User: Which surface of the target, a DUF3168 domain-containing protein from Actinomycetaceae, does this 93-residue minibinder cover?

Target: MTTSDVAVIKALGGVLGVPVFGEVPGDRPKRFVTVERVAGKCGRIIDKPTFAIQAWAESKAEASKLAQEAADAFNDLPATVAQLGAADVVSIYSFPDPESRSARYQLTANAVFIKNNLPLKGEEDG

Starting binder: SRAVRFSVRFRGRDVTVIAPLRGDAVARSGDLTAAILYDEVDESYVLIATKDGYTVALAITEAGRVTARSQMDPNGRADRSLQPEQSMSDVTL

This is the structural model for those sequences.
Amino acid sequence: MTTSDVAVIKALGGVLGVPVFGEVPGDRPKRFVTVERVAGKCGRIIDKPTFAIQAWAESKAEASKLAQEAADAFNDLPATVAQLGAADVVSIYSFPDPESRSARYQLTANAVFIKNNLPLKGEEDG
Amino acid sequence: SRAVRFSVRFRGRDVTVIAPLRGDAVARSGDLTAAILYDEVDESYVLIATKDGYTVALAITEAGRVTARSQMDPNGRADRSLQPEQSMSDVTL
């Protein structure tokens, strides 16, 4: 029902002091975060997404600080998001938006979700 | 034939689940249900233990290493105090 990207967006939105979106909005706030799934295997029970998480702000220093806060928040998500069994930010780097010249930092972040809402198929073993 | 045995203790009950190699199985002991599901894409087992409305799910490699865990109270909220004991071994039936 809830996809891994939606779960991350909701959870980060509850912790960060800025809006969190699944895509860059048409009317951009001065400070915000985006979360996009860019890779990862998705099996029947285990989903291992790789996310590109972007911290957008009015200055490079503000974007860098927001990126650090987002990384810390992402790494802590398994403590509060039941389906998220592991989380790891693997890089943080400056990634300015060439079109708008807005300051932006990007995280590459990995997660493991366990899809434990699937029906059980086996018979009882005694 | 080759199989995998999981021994599970959760919330005061024990159960053993024997699954085909890279397969699924379920077993019950009283009100403890334990299921093993195999994810072919990740090449891992997922052990799901449920008792008293609490659920723990563990992702376990074919070598027996736990790589992720989902732990929920009866309301579906994360509850990191849930600690099942489990072990995994190969068997021949």

Advisor: It covers the target's K41 to K48 stretch, a patch from P78 to G85, and strand residues V112 and I114. All structures and binding changes here are computed predictions, not laboratory measurements.

User: Binder L37 touches target I45, and binder A68 touches target G85 and V112. Evaluate L to F at position 37 with A to E at position 68.

Advisor: This variant probably falls far below the starting design. No reliable pose emerges; either larger side chain may crowd the interface.

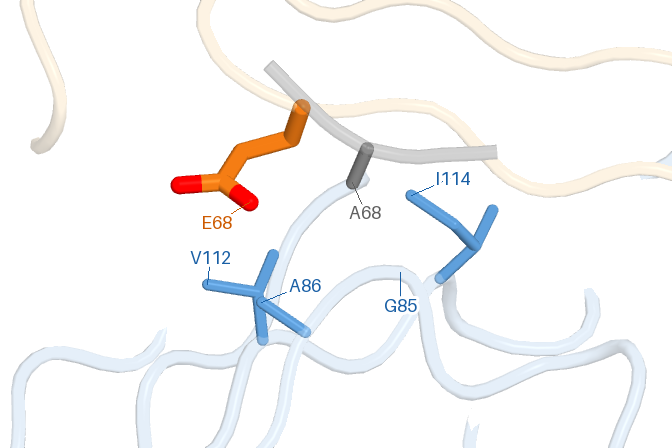
A to E at position 68 near target G85 and V112, with the old side chain gray, the new orange and target residues blue. These views use one predicted model apiece and draw its polar contacts as dashes; some don't hold up in repeat predictions, and the text doesn't count them.

User: Binder V41 touches target K41 and G43, while binder R80 contacts target P78 and A79. Do V to M at position 41, A to N at 68 and R to D at 80 compromise recognition?

Advisor: Yes, predicted recognition suffers severely. The model cannot place the binder confidently, and no single swap can be blamed.

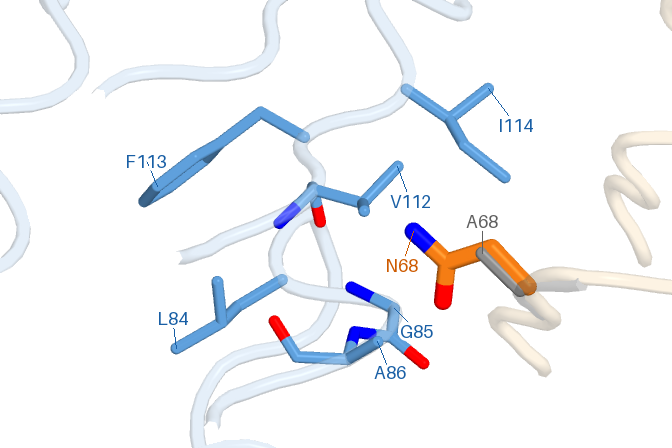
A to N at position 68, overlaid on the earlier pose, near target G85 and V112.

User: Binder D42 forms a salt bridge with target K48, and binder P74 has no stable contact. Are V to D at position 41, D to N at 42 and P to A at 74 deleterious?

Advisor: No, they are predicted to help, and all three carry forward. Binder D41 gains a backbone hydrogen bond with target K41. Binder N42 trades the salt bridge for a hydrogen bond to target I46's backbone, while A74 makes no lasting contact. The new bonds may anchor this loop better.

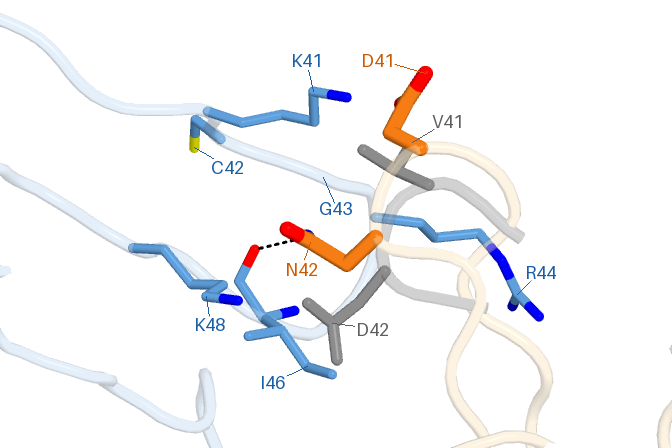
V to D at position 41 and D to N at 42, near target K41, I46 and K48.

User: Binder V46 rests on target I45 and I46, and binder G76 grazes target A82. Say we introduce V to L at position 46 and G to H at 76. Gain, loss or no real change?

Advisor: A large predicted loss against the best design so far, with no dependable pose. Leucine may fit poorly, or the loop may need glycine's flexibility.

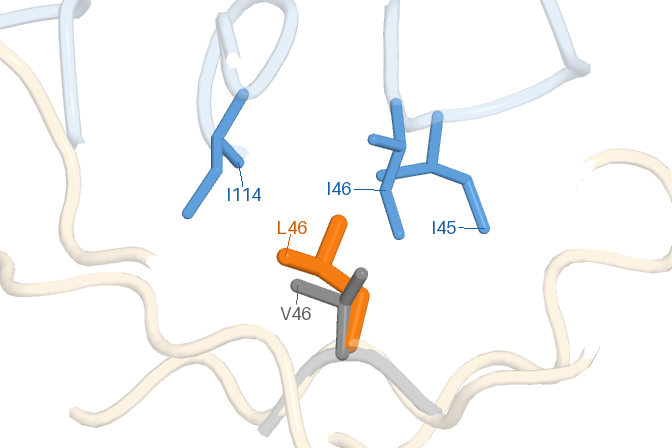
V to L at position 46, overlaid on the earlier pose, near target I45 and I46.

User: Binder D24 forms a salt bridge with target R44; binder S29 has no stable contact. Are D to S at position 24 and S to E at 29 likely to make the binder stickier?

Advisor: No, likely far less sticky. Neither new residue holds the target, and binder V26 loses target E123, although binder A68 gains target I114. The missing salt bridge is a plausible cause.

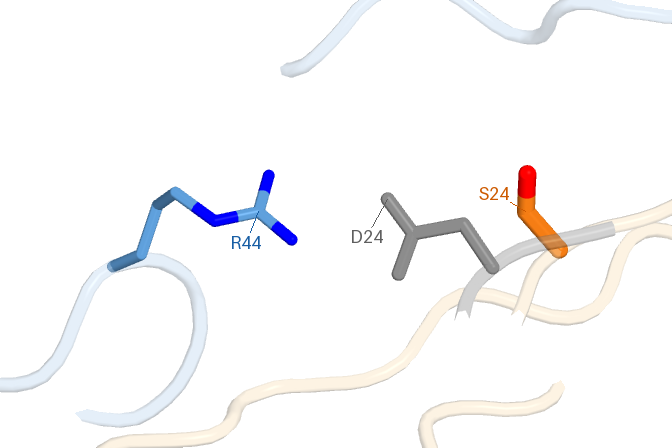
D to S at position 24, near target R44.

User: Binder D39 hydrogen-bonds to the target backbone from R44 to I46. Binder S70 bonds to target A82's backbone and touches I114. Evaluate D to S at position 39 with S to I at 70.

Advisor: It probably trails the best design so far by a wide margin, and its pose is uncertain. Serine is presumably too short to replace aspartate's bonds, and isoleucine's side chain cannot hydrogen-bond.

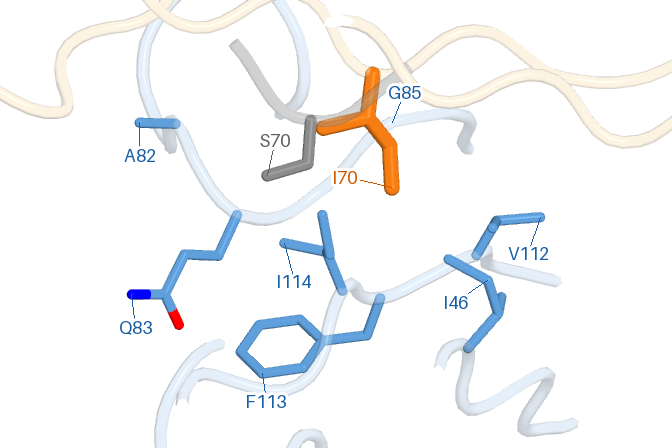
S to I at position 70, near target A82 and I114.

User: Do S to L at position 29, away from steady contact, and A to V at 68, against target G85 and V112, compromise recognition?

Advisor: Yes, badly, in the prediction. No convincing pose appears. Even valine may be too bulky at 68, though the other swap could contribute.

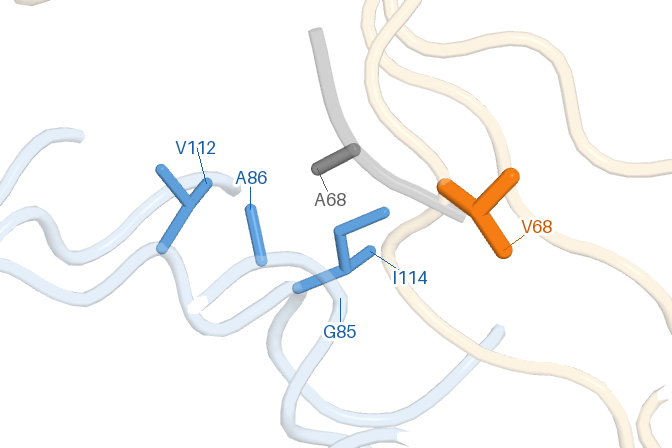
A to V at position 68, overlaid on the earlier pose, near target G85 and V112.

User: Binder D41 bonds with target K41, binder A59 skims target I46 and I114, and binder A78 touches target T80 and A82. Are D to A at position 41, A to V at 59 and A to E at 78 deleterious?

Advisor: Yes, the model finds them strongly deleterious and settles on no trustworthy pose. Lost polarity at 41 or added bulk at the others could be responsible.

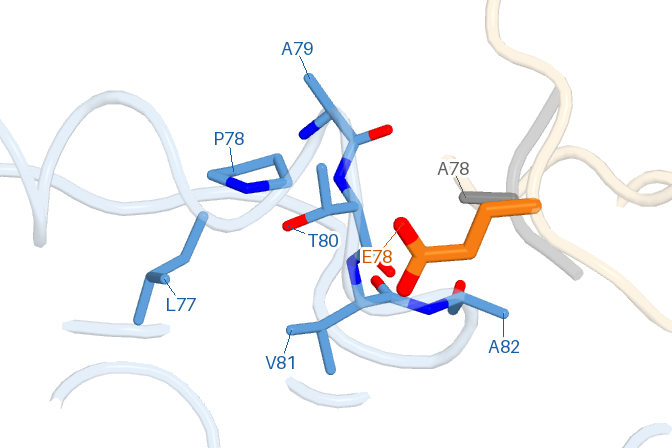
A to E at position 78, overlaid on the earlier pose, near target T80 and A82.

User: Binder S70 and M72 both contact target A82. Gain, loss or no real change for S to M at position 70 with M to Q at 72?

Advisor: A predicted loss. Binder M70 touches target Q83 and I114 but gives up serine's hydrogen bond, while Q72 still touches target A82. The new packing may not repay that bond.

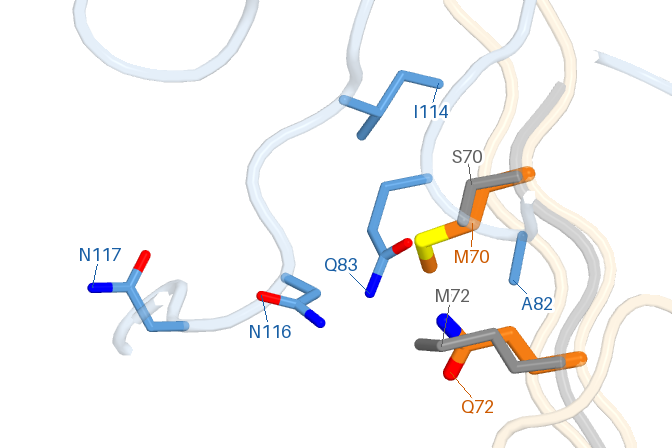
S to M at position 70 and M to Q at 72, near target A82, Q83 and I114.

User: Binder E40 has no stable contact, and S70 still meets target A82 and I114. Are E to L at position 40 and S to F at 70 likely to make it stickier?

Advisor: Yes, likely stickier, and both swaps are kept. Binder F70 spreads across target I46, Q83 to G85 and V112 to I114, while L40 makes no steady contact. The ring seems to fill a largely hydrophobic patch, outweighing the lost hydrogen bond and some packing by binder D39 and A57.

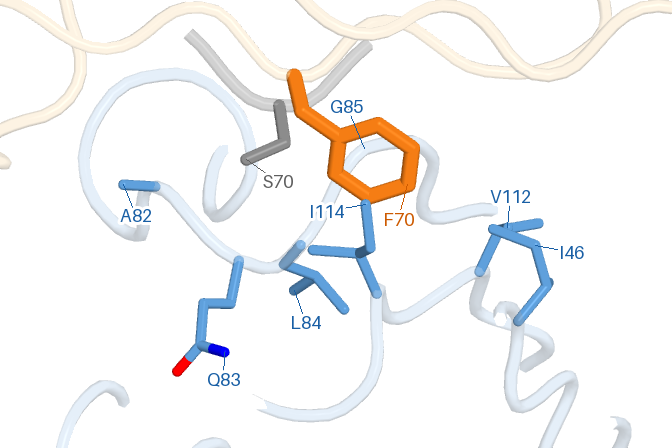
S to F at position 70, near target I46, L84, V112 and I114.

User: Binder N42 bonds to target I46, V46 touches target I45 and I46, and I48 touches target P119. Evaluate N to Q at position 42, V to K at 46 and I to E at 48.

Advisor: This probably does far worse than the best design so far. No credible pose forms, perhaps because two charges land on nonpolar surface.

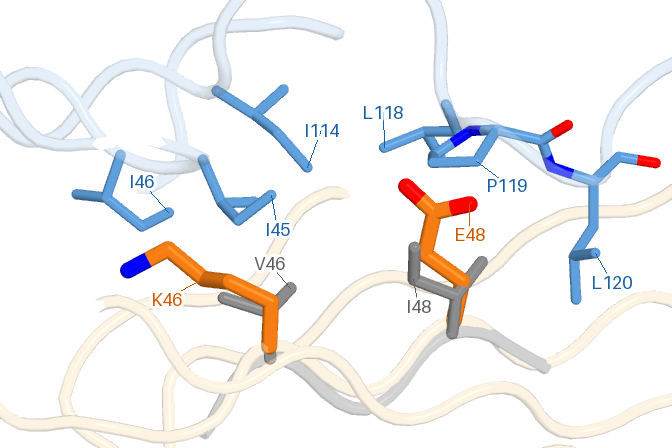
V to K at position 46 and I to E at 48, overlaid on the earlier pose, near target I45, I46 and P119.

User: Binder A68 touches target G85 and V112, M72 touches target A82 and K121, and A78 touches target T80 and A82. Do A to Q at position 68, M to R at 72 and A to R at 78 compromise recognition?

Advisor: Yes, predicted recognition drops sharply. Binder Q68 keeps only target V112, R72 keeps only target A82, and R78 moves to target P78 and A79. Binder R69 loses its backbone hydrogen bond with target G85, suggesting that glutamine pushes the chains apart.

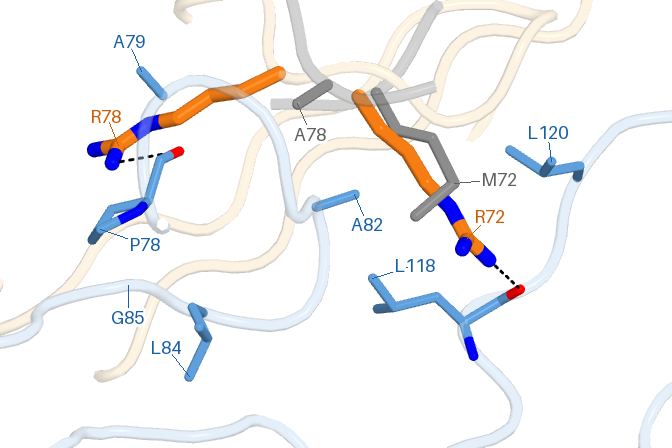
M to R at position 72 and A to R at 78, near target P78, A79 and A82.

User: Are A to Q at position 68 and M to R at 72 deleterious without that third swap?

Advisor: Yes, the predicted harm is again large, so it does not require arginine at 78. Binder R72 bonds to target N117, but the pose shifts and the bond to target G85 disappears again.

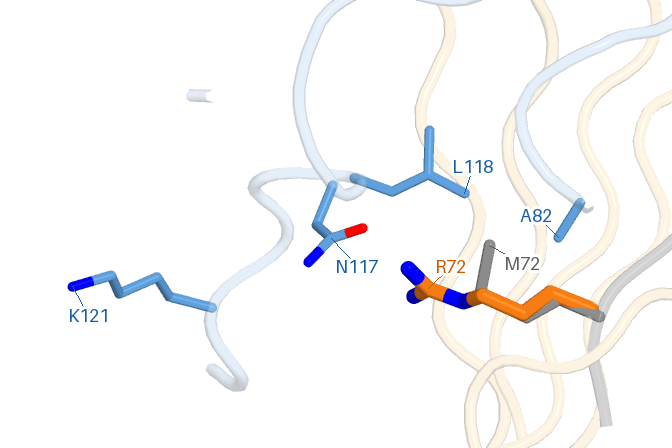
M to R at position 72, near target A82, N117 and K121.

User: Binder F70 covers the patch around target I114, and R80 touches target A79. Gain, loss or no real change for F to I at position 70 with R to K at 80?

Advisor: A loss is expected. Binder I70 reaches only target A82, Q83 and I114, and K80's hydrogen bond to target P78's backbone apparently cannot replace the ring's coverage.

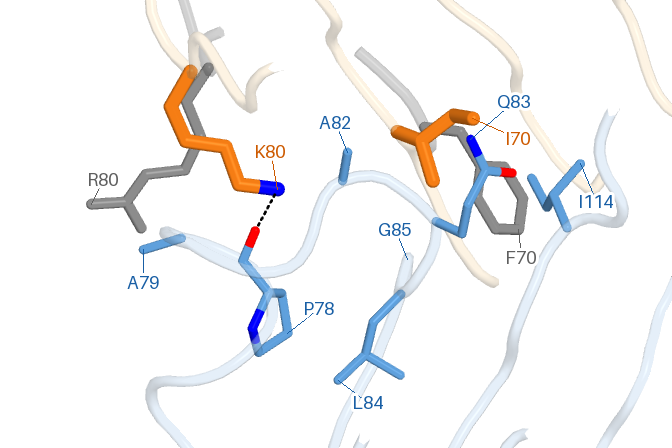
F to I at position 70 and R to K at 80, near target P78, Q83 and I114.

User: Binder N42 bonds to target I46, while A68 and R69 meet target G85. Are N to D at position 42, A to Q at 68 and R to I at 69 likely to make it stickier?

Advisor: No, likely less sticky. Binder D42 regains the salt bridge with target K48 but loses its backbone partner. The bond to target G85 vanishes, and binder F70 loses target V112, consistent with crowding by Q68.

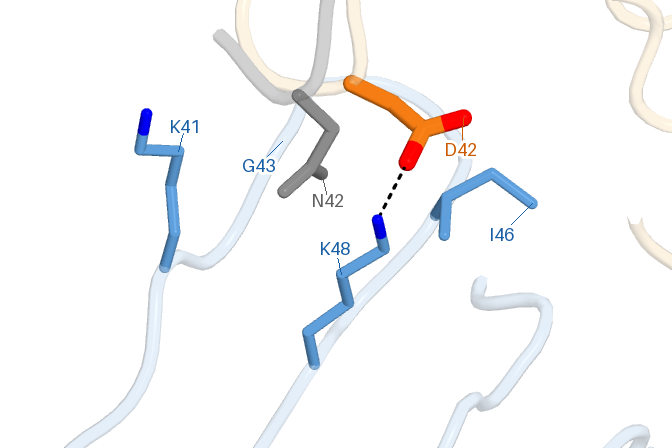
N to D at position 42, near target I46 and K48.

User: Binder A34 and T55 lack stable contacts, while N42 touches target I46 and K48. Evaluate A to Y at position 34, N to E at 42 and T to V at 55.

Advisor: It probably falls well below the best design so far. With no reliable pose, contacts cannot explain why.

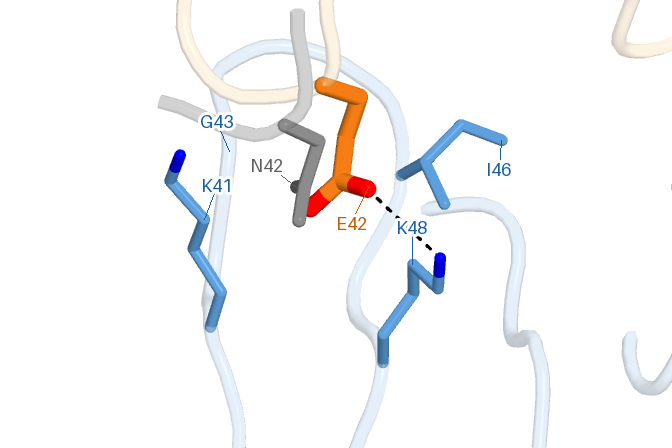
N to E at position 42, near target I46 and K48.

User: Which design comes out best, and what does this target want?

Advisor: The best predicted design carries L40, D41, N42, F70 and A74, and has a confidently modelled interface: SRAVRFSVRFRGRDVTVIAPLRGDAVARSGDLTAAILYDLDNESYVLIATKDGYTVALAITEAGRVTARFQMDANGRADRSLQPEQSMSDVTL

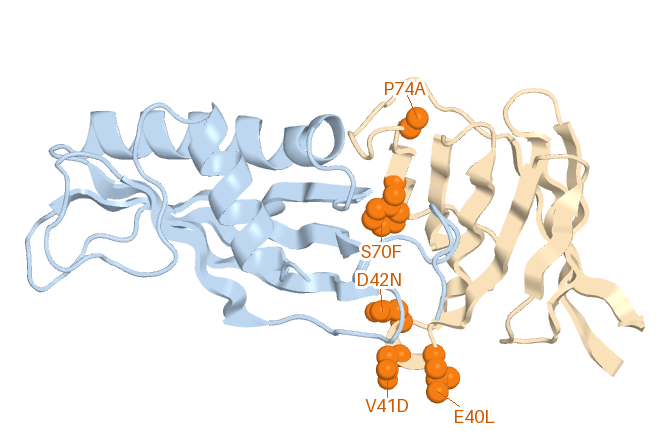
The final complex, target pale blue and binder pale orange, with changed side chains as orange spheres.

The predictions favor short polar side chains at binder positions 39, 41 and 42, along the target's K41 to I46 backbone, and aspartate at 24 opposite target R44. They favor nonpolar binder L37, V46 and I48 against target I45, I46 and P119, with M72 and A78 beside target A82. Binder position 70 appears to want a broad aromatic ring over target V112 and I114, and position 68 a small alanine that lets binder R69 pair with target G85.

They disfavor bulk at 68, charges on the nonpolar contacts and removal of the aspartate anchors. Because swaps always come in groups, each single-position preference remains an inference.